Q: Let's start with the surface the binder covers. The target is the CENP-V/GFA domain-containing protein from Cellvibrionales, and the binder is a 69-residue minibinder.
The target chain reads: MSRRGRCLCGGVKIETSVGQCGLDICHCKNCQLQTGGPFAAFLALPLAELTLSGPLRRFDDNRTVSGNVVERFFCERCGSPCYVRVQRAPNTAYVFSGLFDETDDLSPKGHGWTSQKHQWVEIREDEPQFDVDPGLYPE
The starting binder reads: SLRERFEPVANTDPDAAIRVLEEAPDDPIAQDLLDLLKGMRDKGRYRPDNPQDQQAMRWVADRYLDFLQ

Co-folded model of the target and the binder:
């Protein structure tokens, strides 16, 4: 099944043929700053499985604890965060799950950077947690 | 196929999993997965008798399994 999504203003459009995917939850401070929320929820998808259009702009974030550069893409018109790429996995896009129209069928696969999680955010006991990053989360 | 060679070792044998992915240098997803697995192994984050590290290996492998050709 395909999934479709858009930024707040509708100028950026995103589509993927990938129907089955877990959510990667990143609790790091940079994801909190980028979203203005308590964490980010991503679909981690091959770039080749994405169709992207619209006024995307990039910010290269080199202020990460891991030392990785994170390329943060957002709508230049409305500011919506759209997706990120990391240097260690350059063929993978981490797409903010909130852009997609329908994601109620998805559930968290795991939580990274829980050392930076707000204490009021509760994680289900059956969802894996990593205090830093096992190699899955963008930061 | 690459998936058929990778899946039996993906969650249990990181050295074998890495060797399988090294056989597919032209597959961009396999190379992303290879770099992630090497990062886990080479930075000392993988302890083979640690259940959390075993689970992390499964998560890394399972993320990409359906995208391997």
């Amino acid at each position: 099944m395909s999934r479709r999504g858009r930024c707040l203003c509708g100028g950026v459009k995103i589509e993927t043929s990938v129907g089955q995917c877990g959510l990667d939850i990143c609790h790091c401070k940079n994801c909190q700053l980028q979203t203005g929320g308590p964490f980010a929820a991503f679909l981690a998808l091959p770039l080749a499985e994405l169709t992207l259009s619209g006024p995307l702009r990039r910010f290269d974030d080199n202020r990460t604890v891991s030392g990785n550069v994170v390329e943060r893409f957002f709508c230049e018109r409305c500011g919506s965060p759209c997706y990120v790429r990391v240097q260690r996995a350059p063929n993978t896009a981490y797409v903010f799950s909130g852009l997609f129209d329908e994601t109620d069928d998805l559930s968290p696969k795991g939580h990274g950077w829980t050392s930076q999680k707000h204490q009021w955010v509760e994680i289900r006991e059956d969802e894996p947690q990593f205090d830093v990053d096992p190699g899955l989360y963008p930061e | 196929s690459l998936r058929e060679r990778f899946e039996p070792v993906a969650n249990t044998d990181p050295d074998a999993a890495i060797r399988v992915l090294e056989e597919a240098p032209d597959d961009p997803i396999a190379q992303d997965l290879l770099d992630l697995l090497k990062g886990m192994r080479d930075k000392g984050r993988y302890r083979p008798d640690n259940p959390q590290d075993q689970q992390a290996m499964r998560w890394v492998a399972d993320r990409y399994l359906d995208f391997l050709q």
Where do the two meet?

A: On a patch built from strands and loops of the target. It includes Asp24, Ala44, Pro46, Thr92 and Tyr94, the loop from Arg88 to Asn91, Lys109, and a stretch near the chain's end from Val132 to Tyr137. The binder lays two helices across it. Helix 3 carries Pro28, Ile29, Asp32, Leu36 and Met40; helix 4 carries Gln55, Ala56, Trp59, Val60, Arg63, Tyr64 and Phe67. Arg45 sits in the loop between them. All of this, structures and outcomes alike, comes from a prediction model; no assay has measured any binding here.

Q: The first mutant is D32Q, on helix 3. Asp32 lies against the target's Ala89 and Asn91 and hydrogen-bonds to the side chains and backbone of Asn91 and Thr92. Rate D32Q as positive, negative or null for predicted affinity.

A: Negative, most likely, by a plain margin, so Asp32 stays. The model can't place Gln32 with confidence, so its new contacts are unknown. Gln is still polar but has lost the negative charge, which may be part of what Asn91 and Thr92 favor.

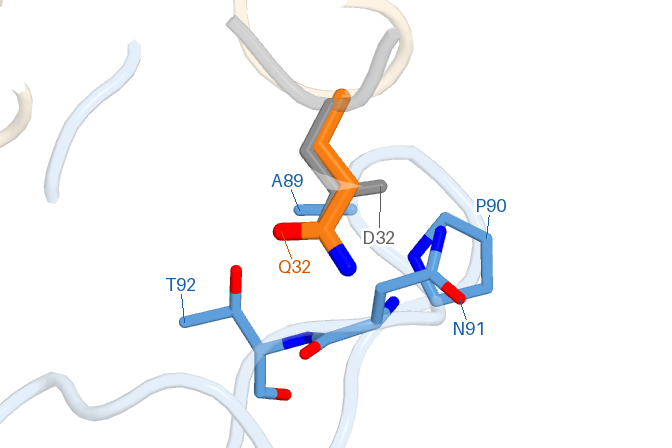
D32Q in close-up, with the old side chain in gray, the new one in orange and the target's Ala89, Pro90, Asn91 and Thr92 in blue. In every panel, a dashed line is a polar contact in that particular model; only those that persist from model to model count as bonds in the text.

Q: Next is G44L. Gly44 is in the loop after helix 3 and has no steady contact with the target. Is G44L predicted to be harmful or helpful to the complex?

A: Neither; it comes out roughly neutral, and the working design keeps Gly44. Leu44 finds no steady contact either, which fits a position facing away from the target in this pose.

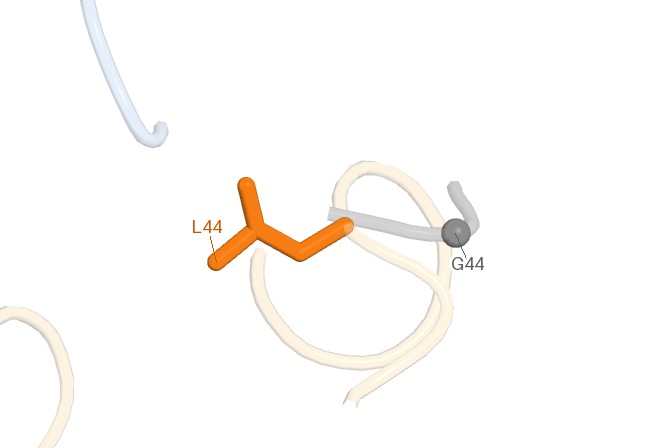
G44L in close-up, with no target residue near enough to be drawn.

Q: Now L36D, on helix 3. Leu36 rests against the target's Arg88. Does L36D damage the predicted binding?

A: It doesn't; binding is predicted to improve, plainly, and L36D joins the working design. Asp36 lies against Ala89 and Asn91, and its side chain hydrogen-bonds to Thr92 and to the backbone of Asn91. A polar, charged side chain can make those bonds and Leu cannot, which is the likely reason. The pose also shifts, though: Pro28 loses its contacts with Asn91 and Ile29 loses Pro46, so the gain isn't purely local.

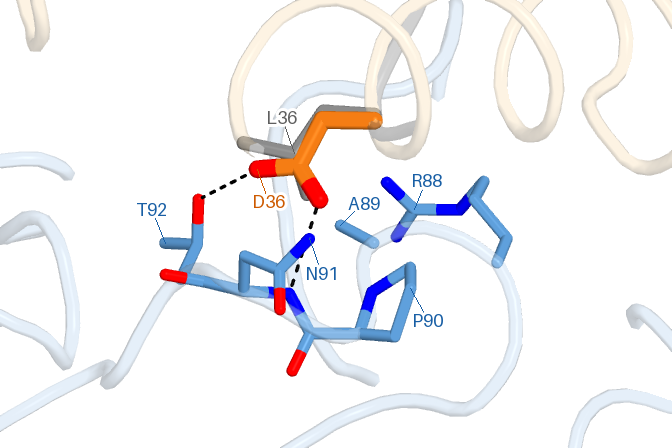
L36D in close-up, with the target's Arg88, Ala89, Pro90, Asn91 and Thr92.

Q: On that design comes G39Y, also on helix 3. Gly39 only grazes the target's Arg88. Tell me plainly whether G39Y helps or harms the predicted binding.

A: Helps, plainly, according to the model, and G39Y is carried forward. Tyr39 settles against Gly135 and Leu136. A broad aromatic ring probably covers surface that Gly, with no side chain, leaves bare. The pose moves again: Pro28 and Ile29 recover their contacts with Asn91 and Pro46, while Asp36 gives up Ala89 and its bond to the backbone of Asn91.

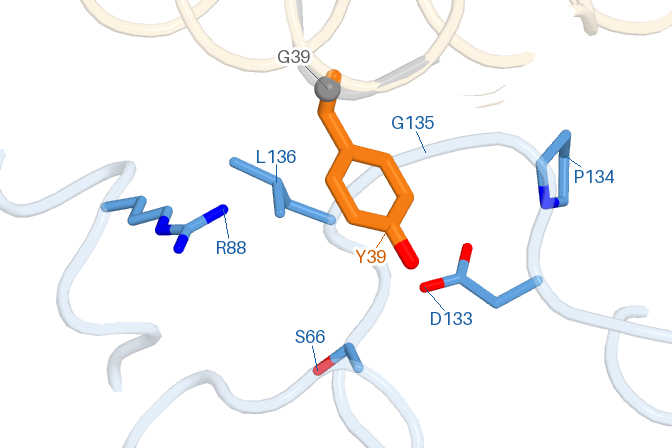
G39Y in close-up, with the target's Ser66, Arg88, Asp133, Pro134, Gly135 and Leu136.

Q: Back to position 32 with D32V. Asp32 still touches Ala89 and Asn91 and bonds to Asn91 and Thr92. Would D32V likely compromise the binder's predicted hold?

A: Yes, likely compromising it, and by a large margin; Asp32 stays. Val32 rests on Pro46 and Asn91 but has none of Asp's hydrogen bonds, since its side chain is nonpolar. That loss probably matters most, though the pose shifts too and Pro28 lets go of Asn91.

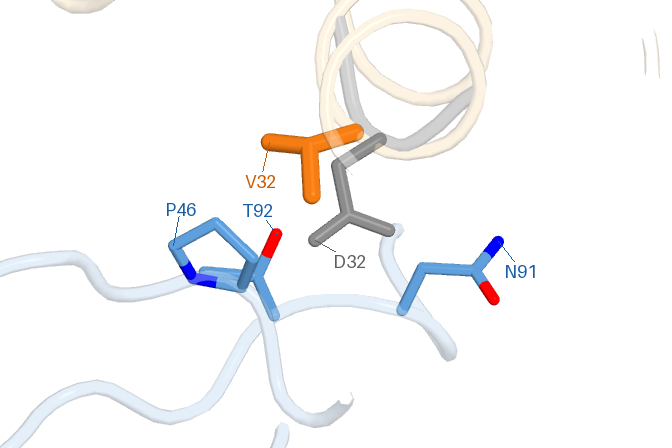
D32V in close-up, with the target's Pro46, Asn91 and Thr92.

Q: The next mutant is R45G, in the loop between the helices. Arg45's side chain hydrogen-bonds to the backbone of the target's Asp133. Is R45G positive, negative or null for predicted affinity?

A: Negative, most likely, and heavily so, so the working design keeps Arg45. Gly45 has no steady contact with the target. With no side chain it can't replace the bond to Asp133, which is a likely reason for the drop. Small changes around Ile29, Gln55 and Trp59 come along with it.

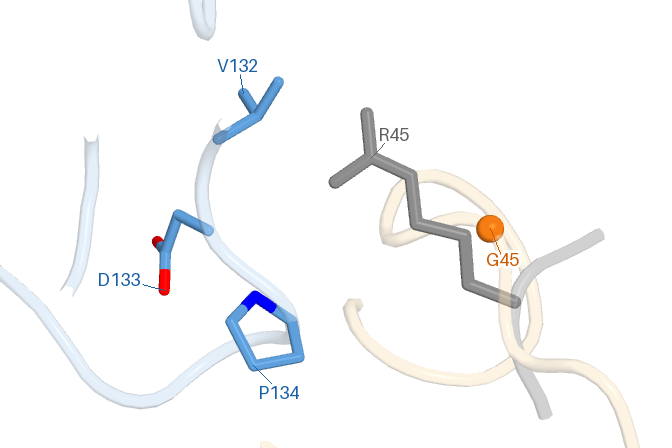
R45G in close-up, with the target's Val132, Asp133 and Pro134.

Q: Then F67G, near the end of helix 4. Phe67 sits against the target's Val18 and Pro46. Is F67G harmful or helpful to the modelled complex?

A: Harmful, and by a wide margin; Phe67 stays. Gly67 has no reliable placement in the model. Val18 and Pro46 are nonpolar, and removing a large aromatic side chain probably leaves them uncovered.

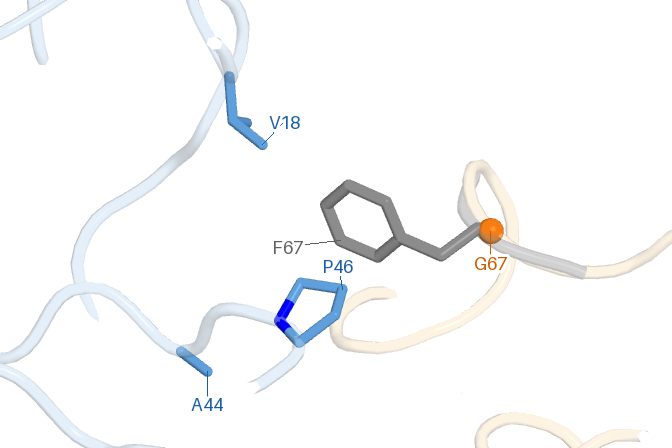
F67G in close-up, with the target's Val18, Ala44 and Pro46.

Q: Now R63Y, in the middle of helix 4. Arg63 forms a salt bridge with the target's Asp24 and lies along Ala44 and Tyr94. Does R63Y damage the predicted binding?

A: It does; binding is predicted to suffer badly, and Arg63 is kept. Tyr63 still touches Ala44 and gains a hydrogen bond to Thr92, but it has no positive charge to offer Asp24. That is the likely cost. Trp59's hydrogen bond to Asp24 disappears as well.

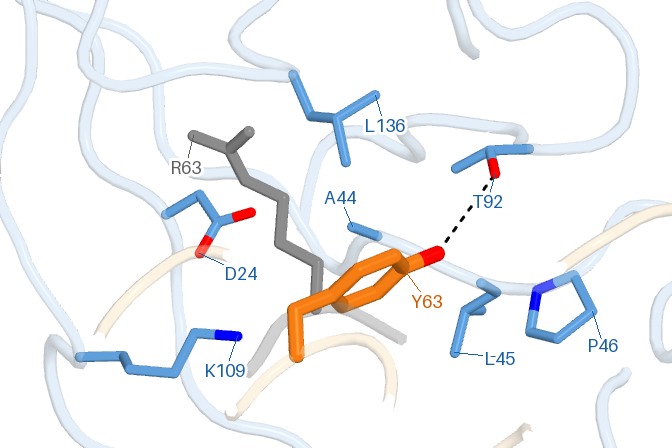
R63Y in close-up, with the target's Asp24, Ala44, Leu45, Pro46, Thr92, Lys109 and Leu136.

Q: Position 39 again, this time Y39I. Tyr39 covers the target's Gly135 and Leu136. Does Y39I help or harm the predicted binding?

A: Harms it, by a large margin, in the model's view, so Tyr39 stays. Ile39 touches Arg88 instead and leaves Gly135 and Leu136. Ile is nonpolar but smaller than Tyr and has no ring, so it probably can't cover the same surface.

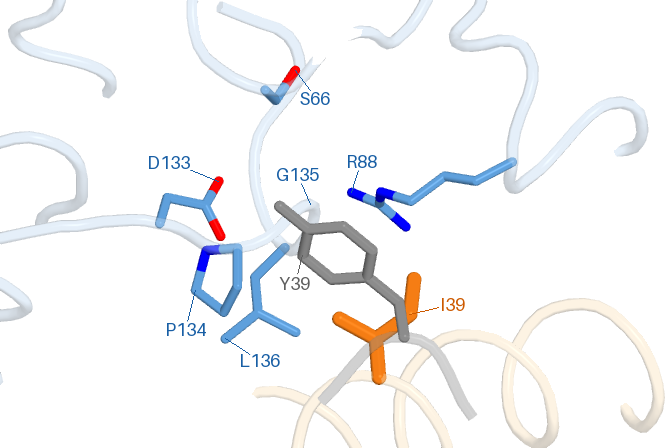
Y39I in close-up, with the target's Ser66, Arg88, Asp133, Pro134, Gly135 and Leu136.

Q: Another mutation at position 63: R63L. Arg63 still pairs with the target's Asp24 and lies along Ala44 and Tyr94. Would R63L likely compromise the predicted hold?

A: Yes, likely compromising it severely, and the working design is unchanged. The model gives Leu63 no dependable position. Leu is nonpolar and can't form the salt bridge with Asp24, which is reason enough to expect a loss.

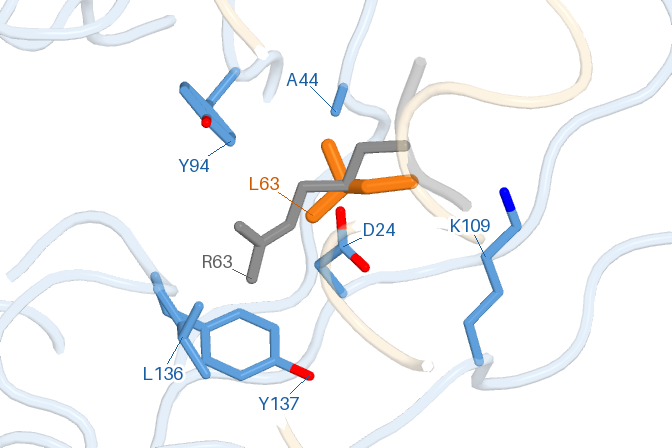
R63L in close-up, with the target's Asp24, Ala44, Tyr94, Lys109, Leu136 and Tyr137.

Q: Next door is D62E. Asp62 touches the target's Lys109, and its backbone hydrogen-bonds to that residue. Rate D62E as positive, negative or null for predicted affinity.

A: Negative, most likely, by a plain margin; Asp62 stays. Glu62 only just reaches Lys109. The negative charge is the same, so charge alone can't explain the result. Glu's longer side chain may simply fit less well here.

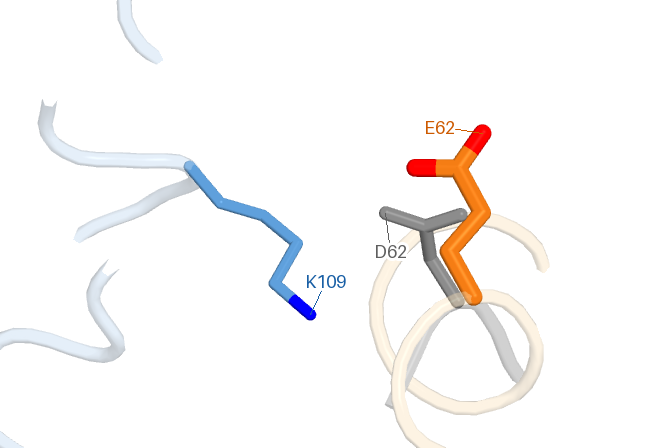
D62E in close-up, with the target's Lys109.

Q: V60I comes next, on helix 4. Val60 makes only slight contact with the target's Pro134 and Gly135. Is V60I predicted to be harmful or helpful?

A: Helpful, plainly, and it joins the working design. Ile60 sits firmly against both Pro134 and Gly135. It is nonpolar like Val but slightly larger, so it probably fills a little more of the space there.

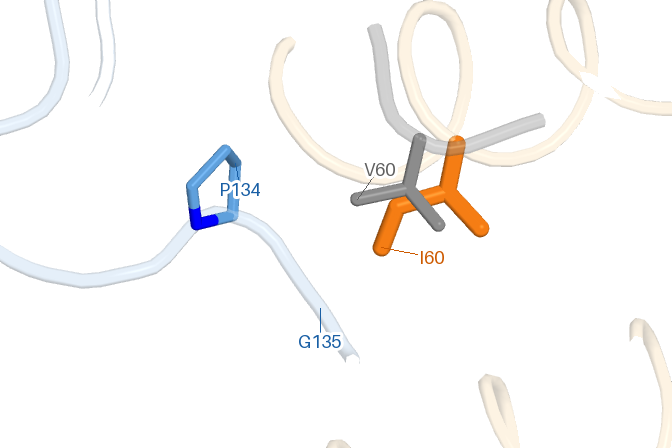
V60I in close-up, with the target's Pro134 and Gly135.

Q: With Ile60 in place, consider M40L on helix 3. Met40 lies against the target's Gly135. Does M40L damage the predicted binding?

A: It does; binding is predicted to suffer greatly, and Met40 stays. Leu40 has only a faint contact with Pro134. Both side chains are nonpolar, so the difference is more likely one of shape. Nearby, Asp36 loses Gly135 and its bond to the backbone of Leu136, and Ile29 loses Asn91.

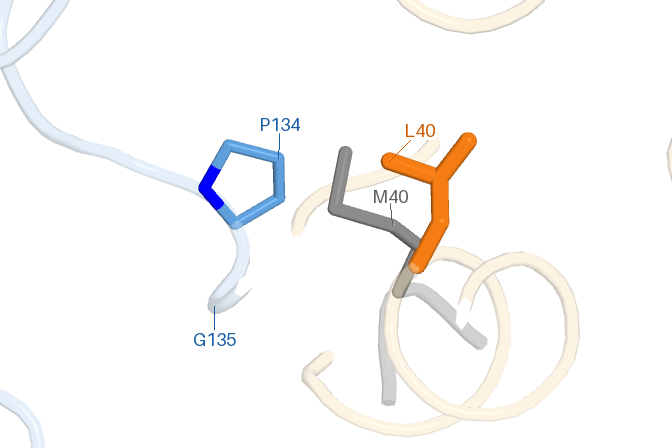
M40L in close-up, with the target's Pro134 and Gly135.

Q: G44L returns, now on the updated working design. Gly44 still has no steady contact with the target. Does G44L help or harm the predicted binding this time?

A: Harms it, by a large margin, the model suggests, and Gly44 is kept. Leu44 does reach Pro134, but Asp36 loses Gly135 and its bond to the backbone of Leu136, while gaining a salt bridge with Arg88. Leu's bulk may disturb the closer fit around it. The same mutation was neutral in the starting design, so its effect depends on its surroundings.

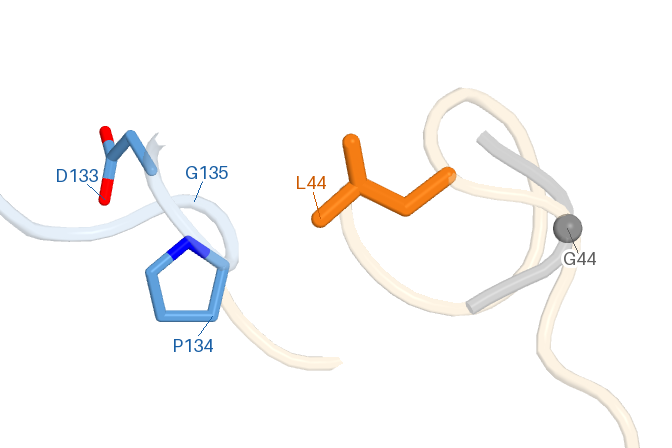
G44L in close-up on the updated design, with the target's Asp133, Pro134 and Gly135.

Q: Now K43R, at the end of helix 3. Lys43 makes only a passing contact with the target's Ser66. Would K43R likely compromise the predicted hold?

A: Yes, likely compromising it by a wide margin, so Lys43 stays. Arg43 actually gains a hydrogen bond to the backbone of Ser66, and the positive charge is unchanged. Asp36 again loses its contacts with Gly135 and Leu136, but the contacts don't fully explain so large a drop.

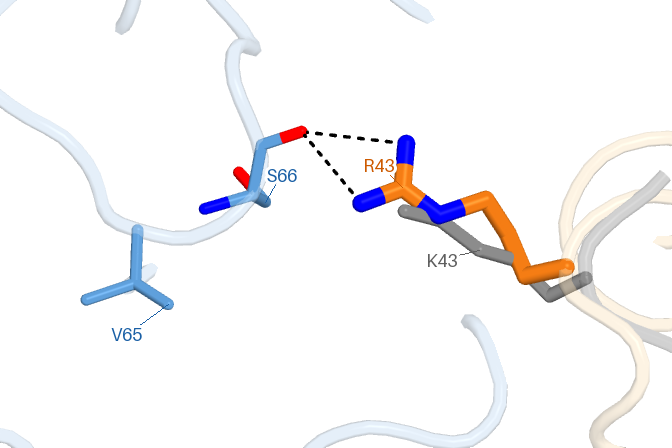
K43R in close-up, with the target's Val65 and Ser66.

Q: R63L is tried again on this design. Arg63 now lies along the target's Ala44 and Tyr94, and its side chain hydrogen-bonds to Tyr94 and to the backbone of Pro134. Positive, negative or null for predicted affinity?

A: Negative, most likely, and strongly so; Arg63 stays. Leu63 again has no trustworthy placement. A nonpolar side chain can't make Arg's hydrogen bonds, which probably accounts for much of the loss.

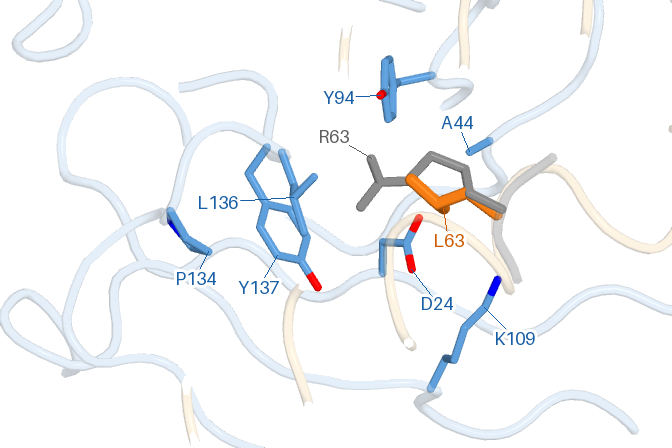
R63L in close-up on the updated design, with the target's Asp24, Ala44, Tyr94, Lys109, Pro134, Leu136 and Tyr137.

Q: And R63Y on the same design, where Arg63 has those same contacts with Ala44, Tyr94 and Pro134. Is it predicted to be harmful or helpful?

A: Harmful, plainly, though the drop isn't as large as for R63Y in the earlier design. Arg63 is kept. Tyr63 rests on Ala44, Leu45 and Thr92, but Arg's hydrogen bonds are gone. Trp59 also loses its bond to Asp24 and its contact with His111. Tyr is polar and can fill space, but it lacks Arg's charge, which probably still counts near Asp24.

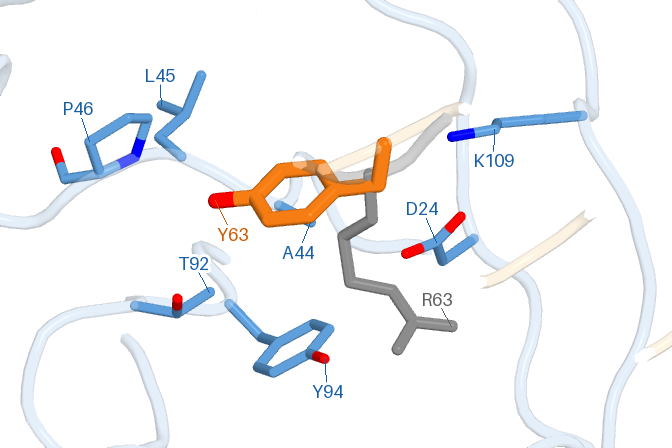
R63Y in close-up on the updated design, with the target's Asp24, Ala44, Leu45, Pro46, Thr92, Tyr94 and Lys109.

Q: So which design is the best overall?

A: The one carrying L36D/G39Y/V60I, which is predicted to be far better than the start.
Its sequence reads: SLRERFEPVANTDPDAAIRVLEEAPDDPIAQDLLDDLKYMRDKGRYRPDNPQDQQAMRWIADRYLDFLQ

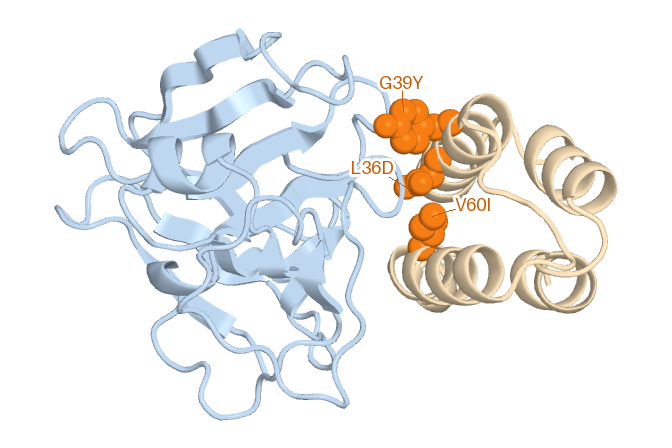
The whole complex, with the target in pale blue, the binder in pale orange and the side chains that differ from the start as orange spheres.

Q: What does this target want from a binder, then?

A: The predictions favor a binder that matches each part of the patch with its own chemistry. Near Asn91 and Thr92, they favor Asp at position 32; both Gln and Val lose ground there. Asp also beats Leu at position 36, though its partners change as the pose shifts, ending with Gly135 and Leu136.

Toward the end of the target chain, the favored side chains are mostly nonpolar and closely fitted. Tyr39 outdoes both Gly and Ile, Met40 outdoes Leu, and Ile60 outdoes Val beside Pro134 and Gly135. Phe67 covers Val18 and Pro46, where Gly fails.

Charge matters at the edges. Arg63, near Asp24, Ala44 and Tyr94, outranks Leu and Tyr in both designs where they are tried. Arg45 reaches Asp133, and Gly can't replace it. Asp62 suits Lys109 better than Glu does.

What to avoid is trading away polar or charged side chains that have clear partners, or shrinking the large ones that cover nonpolar surface. Extra contacts are no guarantee either: K43R and the later G44L each gain one and still rank far worse. Gly44 is best left small once the neighboring contacts have formed, and a mutation that looked harmless earlier is worth checking again after the design changes.